Interviewer: The target is a DUF3006 domain-containing protein from Proteocatella, possibly a single domain of it.

Target sequence: MIKAVIDRFEGEYAVAEISCSEEIFFIDILNENFESLPCEGDVIAIESVNGALLSCKDGYLTDSAHELLGLLCRPVICVIQLCPEETGKRKERIDALASELFED

Starting nanobody, numbered sequentially along its chain: QVQLVESGGALVQPGGSLRLSCAASGFTLGYLNARWYRQAPGKEREWVAGMYDRGNRISYEDSVKGRFTISRDDARNTVYLQMNSLKPEDTAVYYCNVPYKREYWGQGTQVTVSS

Structure prediction before any mutation:
Amino acid sequence: MIKAVIDRFEGEYAVAEISCSEEIFFIDILNENFESLPCEGDVIAIESVNGALLSCKDGYLTDSAHELLGLLCRPVICVIQLCPEETGKRKERIDALASELFED
Amino acid sequence: QVQLVESGGALVQPGGSLRLSCAASGFTLGYLNARWYRQAPGKEREWVAGMYDRGNRISYEDSVKGRFTISRDDARNTVYLQMNSLKPEDTAVYYCNVPYKREYWGQGTQVTVSS
């Protein structure tokens, strides 16, 4: 599986930041591909696209993973899970950082 | 070096037209998604138009539908935004964006619609 954070929504698309590569990497996911539309800041797990399982290898996306992720901008058969525990941890970390920036 | 450069912004009267260009260098646009944004003074940057799924899916923000057209020229490695029937509300700095390994942004081009 490949984890991503929902950065924003634009028209019919969710823009998601992939956490699997050494570079910051964004994809566009057609909103219709979600069983339940996530919120901005939600962590998701992209498990499969067209029945093919997705994974990182040594912190990099494979060429096949890049191609499969690219299909998410159109209607496809996919499995995408919301990760509420990971979302909660991320929000707690962000709130802690924000408190540090605004103290003083 | 990966770079996007916007151009074509100008001062134009209401009802006029402009074509913005976004030239890519250091990579091939190919089948990548491409998007246009704008930022008016004192406002947050907003999405305007996008080209997705190898160019087969095109989407527009409601206020520009029917007036703006996104396109690309693979031979020139360039994305365009044709803007017709321009209104004062379209006054903004326009940015292009392409997600290639990371999100790349240009520096923007100023469009001013004023009588």

Every structure and binding outcome here comes from computation, with none measured by experiment.

What happens when the binder's Tyr52, in CDR2, changes to Leu?

Designer: The modelled interface deteriorates sharply. Tyr52 lies against the target's Tyr13 and Asp28, whereas Leu keeps Tyr13 and trades Asp28 for Cys73. CDR3 gains contacts with the target's His66 and Glu23, but these apparently cannot make up for the aromatic ring and its hydroxyl.

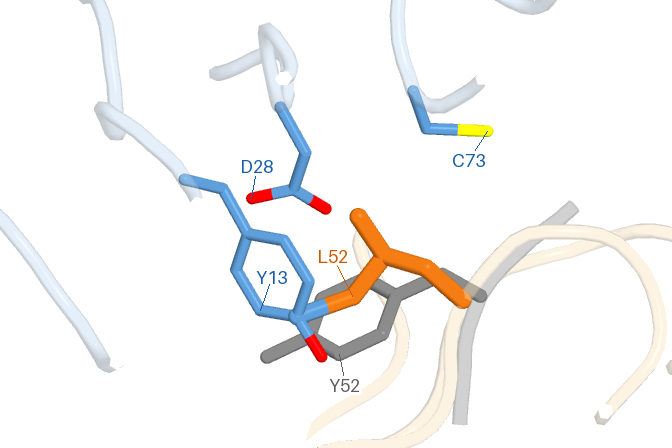
Tyr52 to Leu beside the target's Tyr13, Asp28 and Cys73, with the old side chain gray, the new one orange and target residues blue. Only one of the repeated predictions is pictured each time, with dashes for its possible hydrogen bonds; the discussion ignores those that don't recur across predictions.

Interviewer: What about Tyr52 to Met, together with Glu103 to Leu in CDR3?

Designer: The pair is predicted to diminish binding. Met retains both of the tyrosine's neighbors, but Leu103 gives up a salt bridge to the target's Arg8 and packing against its Phe26. The binder's Arg57 also leaves the target's Arg74. Losing the charge pair may matter, though the changes cannot be separated.

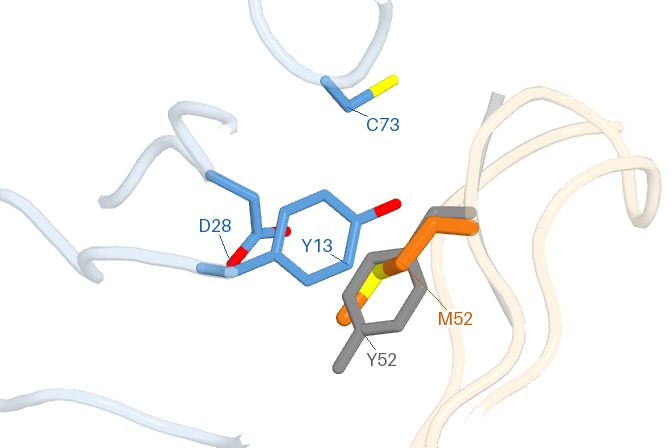
Tyr52 to Met with the target's Tyr13, Asp28 and Cys73.

Interviewer: And Tyr52 to Asn?

Designer: Predicted binding diminishes greatly, and the nanobody has no reliable placement on the target. A short amide probably cannot cover the surface that the ring does across the target's Tyr13 and Asp28.

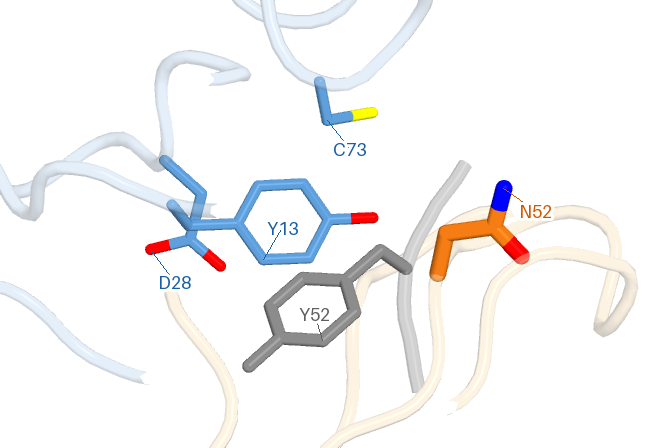
Tyr52 to Asn near the target's Tyr13, Asp28 and Cys73.

Interviewer: How does Ser59 to Arg, also in CDR2, fare?

Designer: The modelled interface deteriorates. Ser only grazes the target's Glu12 and Tyr13, while Arg lies against Glu12 and forms a salt bridge with it. That apparent gain doesn't explain the result. One possibility is that the binder's Arg57, already paired with Glu12, leaves little for another positive charge to add.

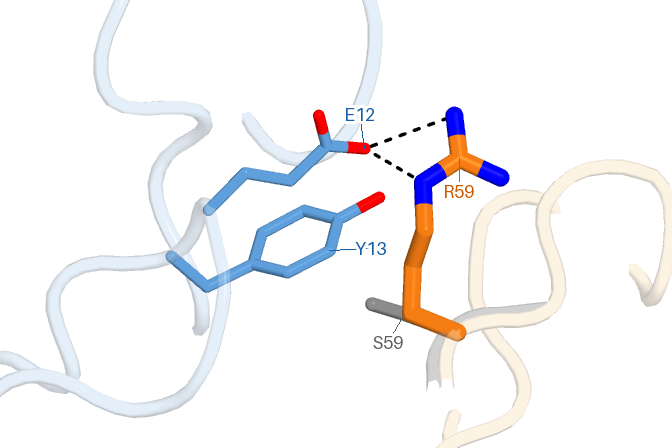
Ser59 to Arg beside the target's Glu12 and Tyr13.

Interviewer: Suppose Arg35 to Leu, in CDR1, comes with Tyr52 to Asp?

Designer: The modelled interface deteriorates badly, leaving no trustworthy binding position. Leu cannot replace Arg35's salt bridge to the target's Asp28, and Asp52 would put a negative charge near that same acid. Either change could be responsible.

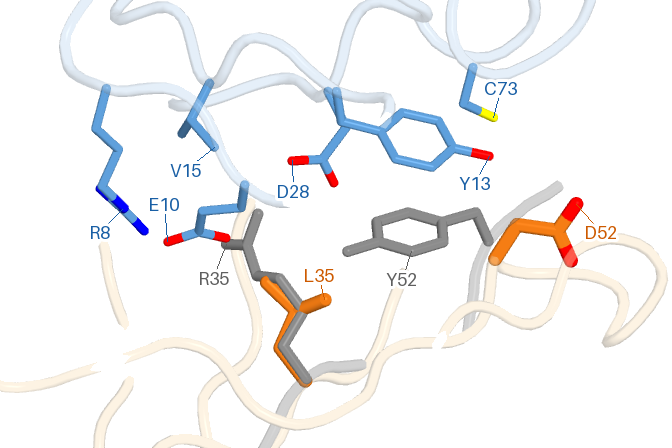
Arg35 to Leu and Tyr52 to Asp, overlaid on the earlier design's pose, with target residues including Arg8, Glu10, Tyr13 and Asp28.

Interviewer: What does Tyr31 to Ile do in CDR1?

Designer: It is predicted to boost binding, and this variant becomes the best design so far. Neither side chain has a lasting contact with the target. Elsewhere, though, the binder's Arg35 now packs against the target's Glu10, Tyr52 hydrogen bonds to that glutamate, and Asn97 hydrogen bonds to the target's Arg8. The effect seems indirect, perhaps through how CDR1 settles.

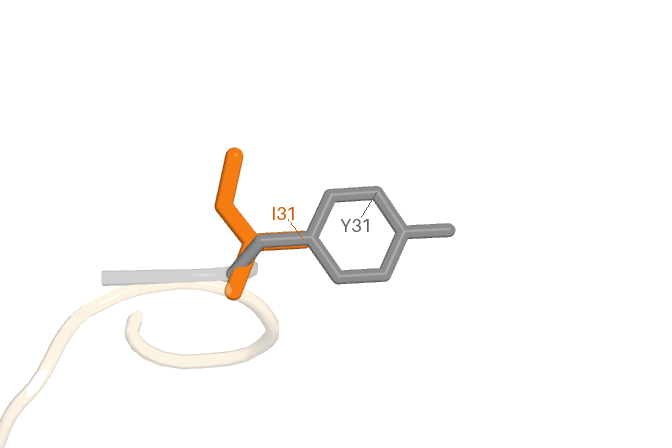
Tyr31 to Ile, with no target residue near enough to be drawn.

Interviewer: With Ile31 in place, what about Lys101 to Ser in CDR3?

Designer: The modelled interface is essentially unchanged, so Lys stays. Both residues merely brush the target's Ile24 and Phe25, suggesting that the long, charged side chain contributes little in this design.

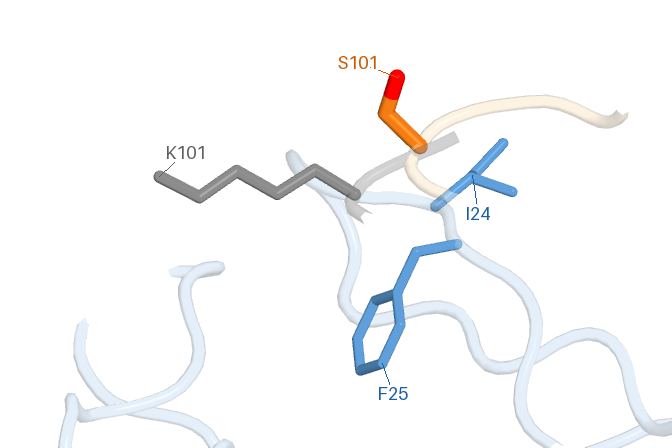
Lys101 to Ser near the target's Ile24 and Phe25.

Interviewer: And Asn97 to Asp, in the same loop?

Designer: That is predicted to diminish binding. An acid might seem a natural partner for the target's Arg8, but Asp loses Asn's hydrogen bond to it and makes no stable contact instead. The binder's Arg35 also loses its packing against the target's Glu10, and Tyr52 its hydrogen bond there. Repulsion from that glutamate may be the cause.

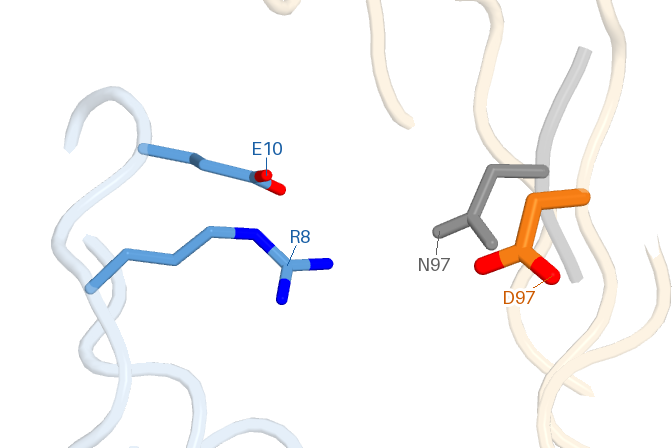
Asn97 to Asp with the target's Arg8 and Glu10.

Interviewer: What comes of Asn33 to Ser in CDR1 with Pro99 to Ile in CDR3?

Designer: The modelled interface improves, and both changes join Ile31 in the best design so far. Ser keeps the hydrogen bond to the target's Asp28, and Ile packs against its Phe26 as Pro does. What is new is a hydrogen bond between the backbones of the binder's Lys101 and the target's Phe26. Replacing the rigid proline may let CDR3 meet that strand, but this variant alone cannot assign the credit.

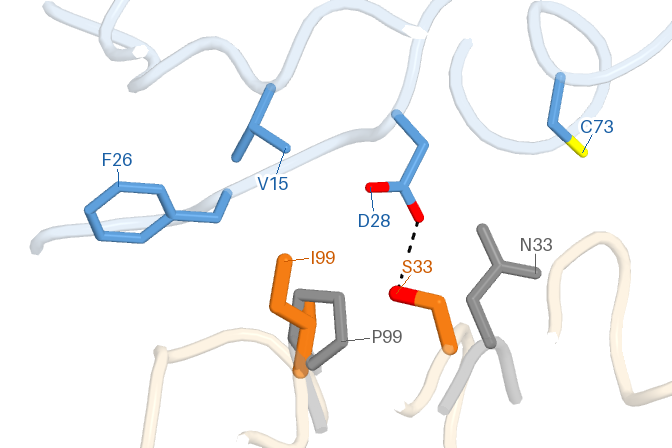
Pro99 to Ile and Asn33 to Ser with the target's Val15, Phe26, Asp28 and Cys73.

Interviewer: From there, how about Leu32 to Ile in CDR1?

Designer: Predicted binding holds about level, and Leu is kept. Neither residue stays in touch with the target, and swapping such similar hydrophobic side chains seems to disturb little.

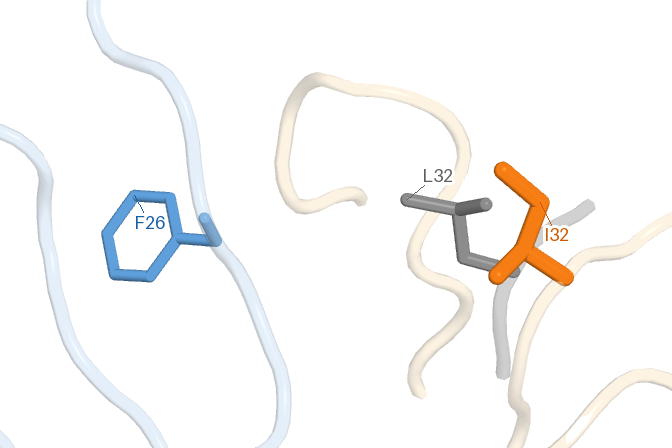
Leu32 to Ile with the target's Phe26.

Interviewer: What if Asp53 to Lys, in CDR2, is combined with Lys101 to Arg?

Designer: The modelled interface deteriorates severely. In the best design so far, Asp53 rests against the target's Cys73 and Arg74 and forms a salt bridge with the arginine. Lys loses all of this, and the binder's Arg57 loses its hydrogen bond to the target's Tyr13. Arg101 keeps the backbone bond and adds packing against the target's Phe25, so the charge reversal is the likelier cause, though it isn't isolated.

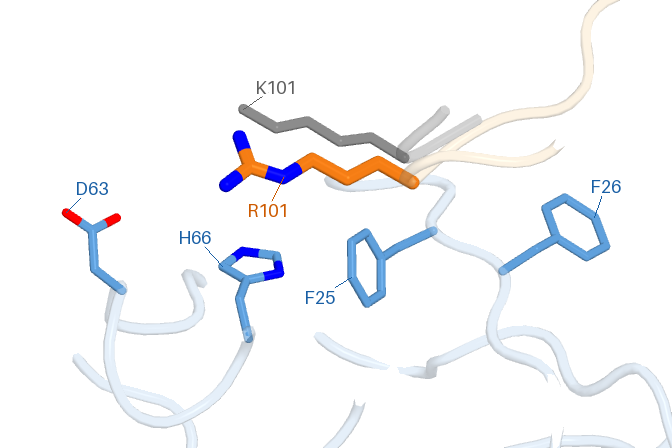
Lys101 to Arg with the target's Phe25, Phe26, Asp63 and His66.

Interviewer: And Ser33 to Asn, restoring the starting residue?

Designer: The reversal is predicted to diminish binding, so Ser earns its place alongside Ile99. Both Ser and Asn hydrogen bond to the target's Asp28, and the contacts don't reveal why they differ.

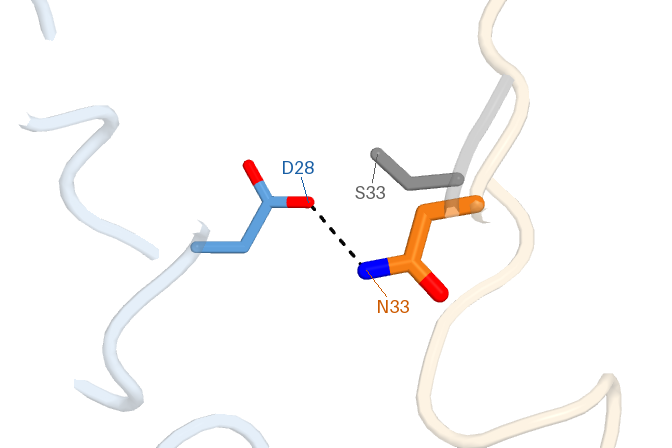
Ser33 to Asn beside the target's Asp28.

Interviewer: How does Ala34 to Met, in CDR1, do with Lys101 to Ser?

Designer: Together they make the modelled interface deteriorate. Position 34 has no regular target contact either way. Ser101 only skims the target's Glu23, Ile24 and Phe25, and the backbone bond to its Phe26 disappears, as does the binder's Glu103 packing there. Ser101 is neutral in the earlier design, which lacks that bond, so it may matter more now, or the bulkier Met may shift the loops.

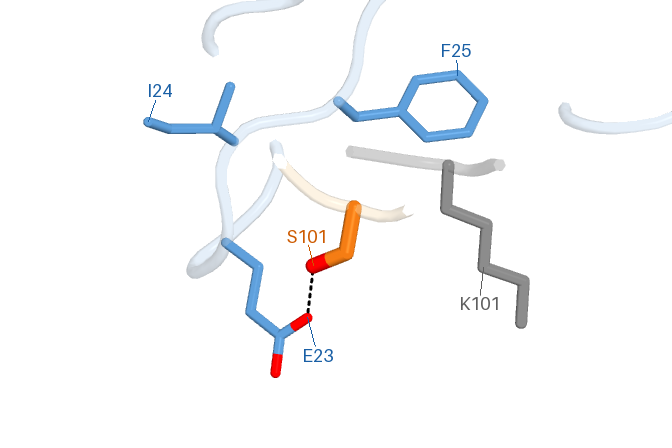
Lys101 to Ser near the target's Glu23, Ile24 and Phe25.

Interviewer: What about Asp53 to Glu with Ile99 to Leu?

Designer: These are predicted to diminish binding greatly. Glu keeps the packing against the target's Cys73 and Arg74, along with the salt bridge. Leu still meets the target's Phe26 and also reaches its Ile27. The contacts don't account for the drop, although a longer acid or a differently branched side chain might strain the fit.

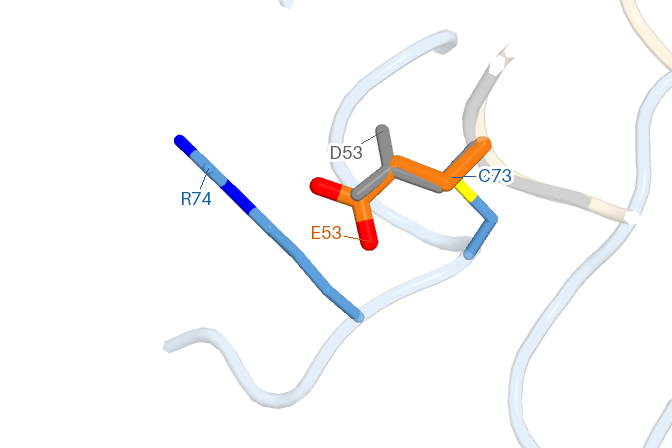
Asp53 to Glu with the target's Cys73 and Arg74.

Interviewer: And Ile99 to Val by itself?

Designer: The modelled interface deteriorates. Val still touches the target's Phe26, but the binder's Lys101 loses its backbone bond to that residue. Val is just a carbon shorter, which suggests that Ile's particular size and shape help hold CDR3 against the strand.

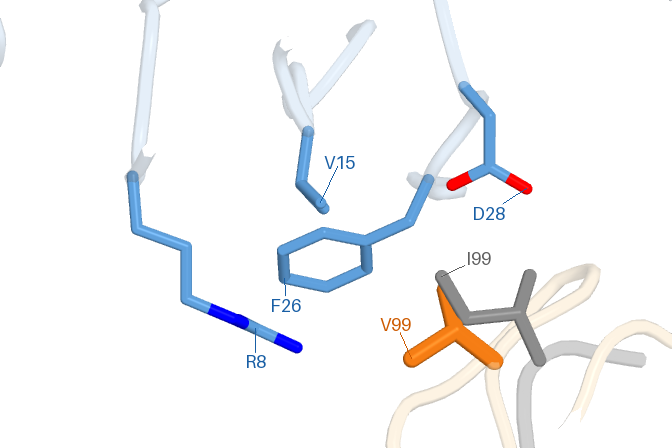
Ile99 to Val among the target's Arg8, Val15, Phe26 and Asp28.

Interviewer: What happens with Leu32 to Val and Arg35 to Tyr?

Designer: Predicted binding diminishes steeply, with no dependable pose for the complex. Despite sitting near the target's positive Arg8, Arg35 forms salt bridges with its Glu10 and Asp28, which neutral Tyr cannot do. Leu32 has no persistent target contact, so losing the arginine is the more plausible cause, though Val could affect the loop's shape.

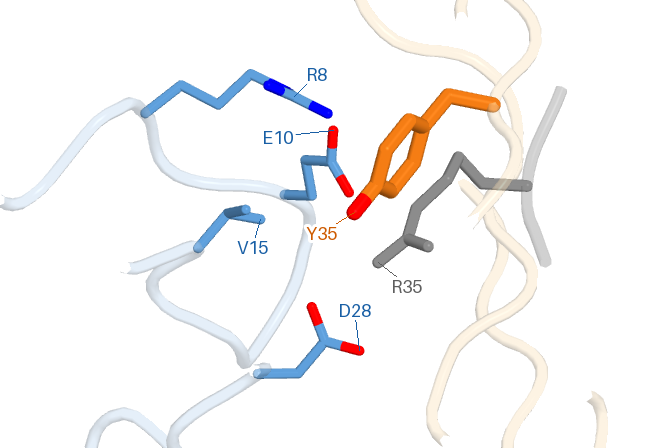
Arg35 to Tyr with the target's Arg8, Glu10, Val15 and Asp28.

Interviewer: How does Tyr52 to Leu fare in the best design so far?

Designer: Here too, the modelled interface deteriorates sharply. Leu packs against the target's Tyr13 and Asp28 but cannot make the tyrosine's hydrogen bond to its Glu10. A new bond from the binder's Arg57 to the backbone of the target's Cys73 doesn't compensate. Since Leu also does poorly in the starting design, which lacks the Tyr52 bond to Glu10, the ring itself probably matters.

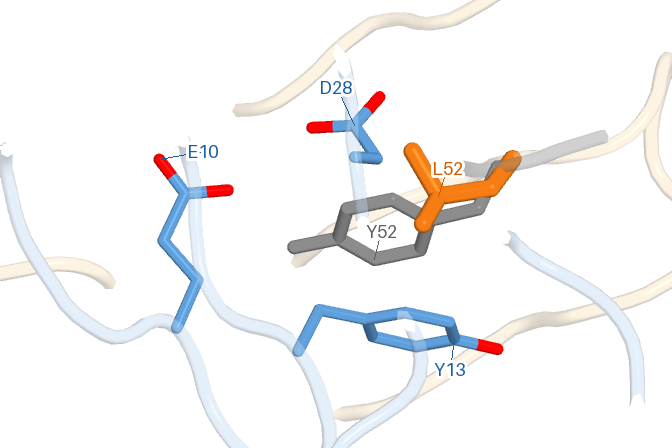
Tyr52 to Leu beside the target's Glu10, Tyr13 and Asp28.

Interviewer: What about Ser33 to Arg together with Arg57 to Asn in CDR2?

Designer: The pair leaves predicted binding much the same and isn't carried forward. Arg33 forms a salt bridge with the target's Asp28 and a hydrogen bond to the backbone of its Phe26, while the binder's Lys101 loses its own bond there. Asn57 gives up the hydrogen bond to the target's Tyr13, but the binder's Ser59 gains one to the target's Glu12. Gains and losses may cancel.

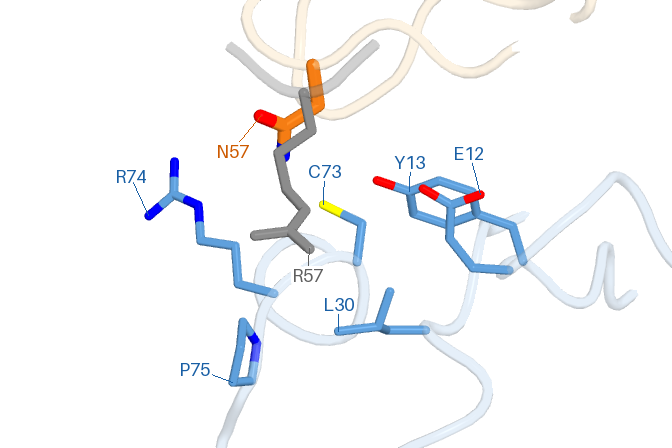
Arg57 to Asn with target residues including Glu12, Tyr13 and Arg74.

Interviewer: And Arg57 to Tyr with Lys101 to Ile?

Designer: This combination is predicted to diminish binding. Tyr57 loses the hydrogen bond to the target's Tyr13 and only grazes that residue, Cys73, Arg74 and Pro75. Ile101 keeps the backbone bond, and the binder's Ser59 again bonds to the target's Glu12. The ring may fit poorly among these target residues, but Ile101 could also contribute.

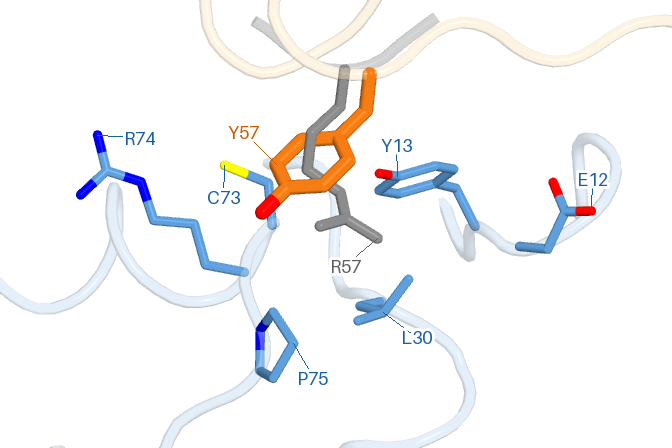
Arg57 to Tyr with target residues including Tyr13, Cys73, Arg74 and Pro75.

Interviewer: Which design comes out best overall?

Designer: The one carrying Tyr31 to Ile, Asn33 to Ser and Pro99 to Ile. Its modelled interface improves greatly on the starting one, and the pose is predicted with confidence.

Final sequence: QVQLVESGGALVQPGGSLRLSCAASGFTLGILSARWYRQAPGKEREWVAGMYDRGNRISYEDSVKGRFTISRDDARNTVYLQMNSLKPEDTAVYYCNVIYKREYWGQGTQVTVSS

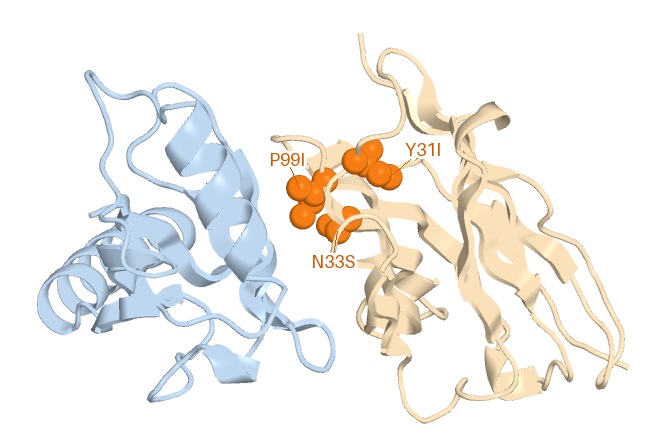
The whole final complex, with the target pale blue, the binder pale orange and the side chains that differ from the start as orange spheres.

Interviewer: So what does this target want from a binder?

Designer: The predictions favor matching the charged and aromatic residues on its strands. The binder's Arg35 pairs with the target's Glu10 and Asp28, while Tyr52 offers a ring to the target's Tyr13 and a hydroxyl to its Glu10. Ser33 hydrogen bonds to the target's Asp28 and does better than Asn. In the binder's framework, which no variant changes, Tyr37 bonds to the target's Arg8 and Glu10, and Trp47 lies against its Glu10 and Gly11.

At the target's Phe26, the predictions favor Ile at binder position 99, with the backbone of 101 close enough to hydrogen bond. They also favor keeping the binder's acids, Asp53 and Glu103, opposite the target's Arg74 and Arg8 respectively, though these are only varied alongside other changes. The binder's Arg57 bonds to the target's Tyr13 but appears less essential, and Ile31 seems to help indirectly.

The changes to avoid, on these predictions, are replacing the binder's Tyr52, removing the charge at 35, shortening Ile99, or putting Asp at 97 or Arg at 59. An extra salt bridge or a chemically similar side chain is no assurance of a better modelled fit.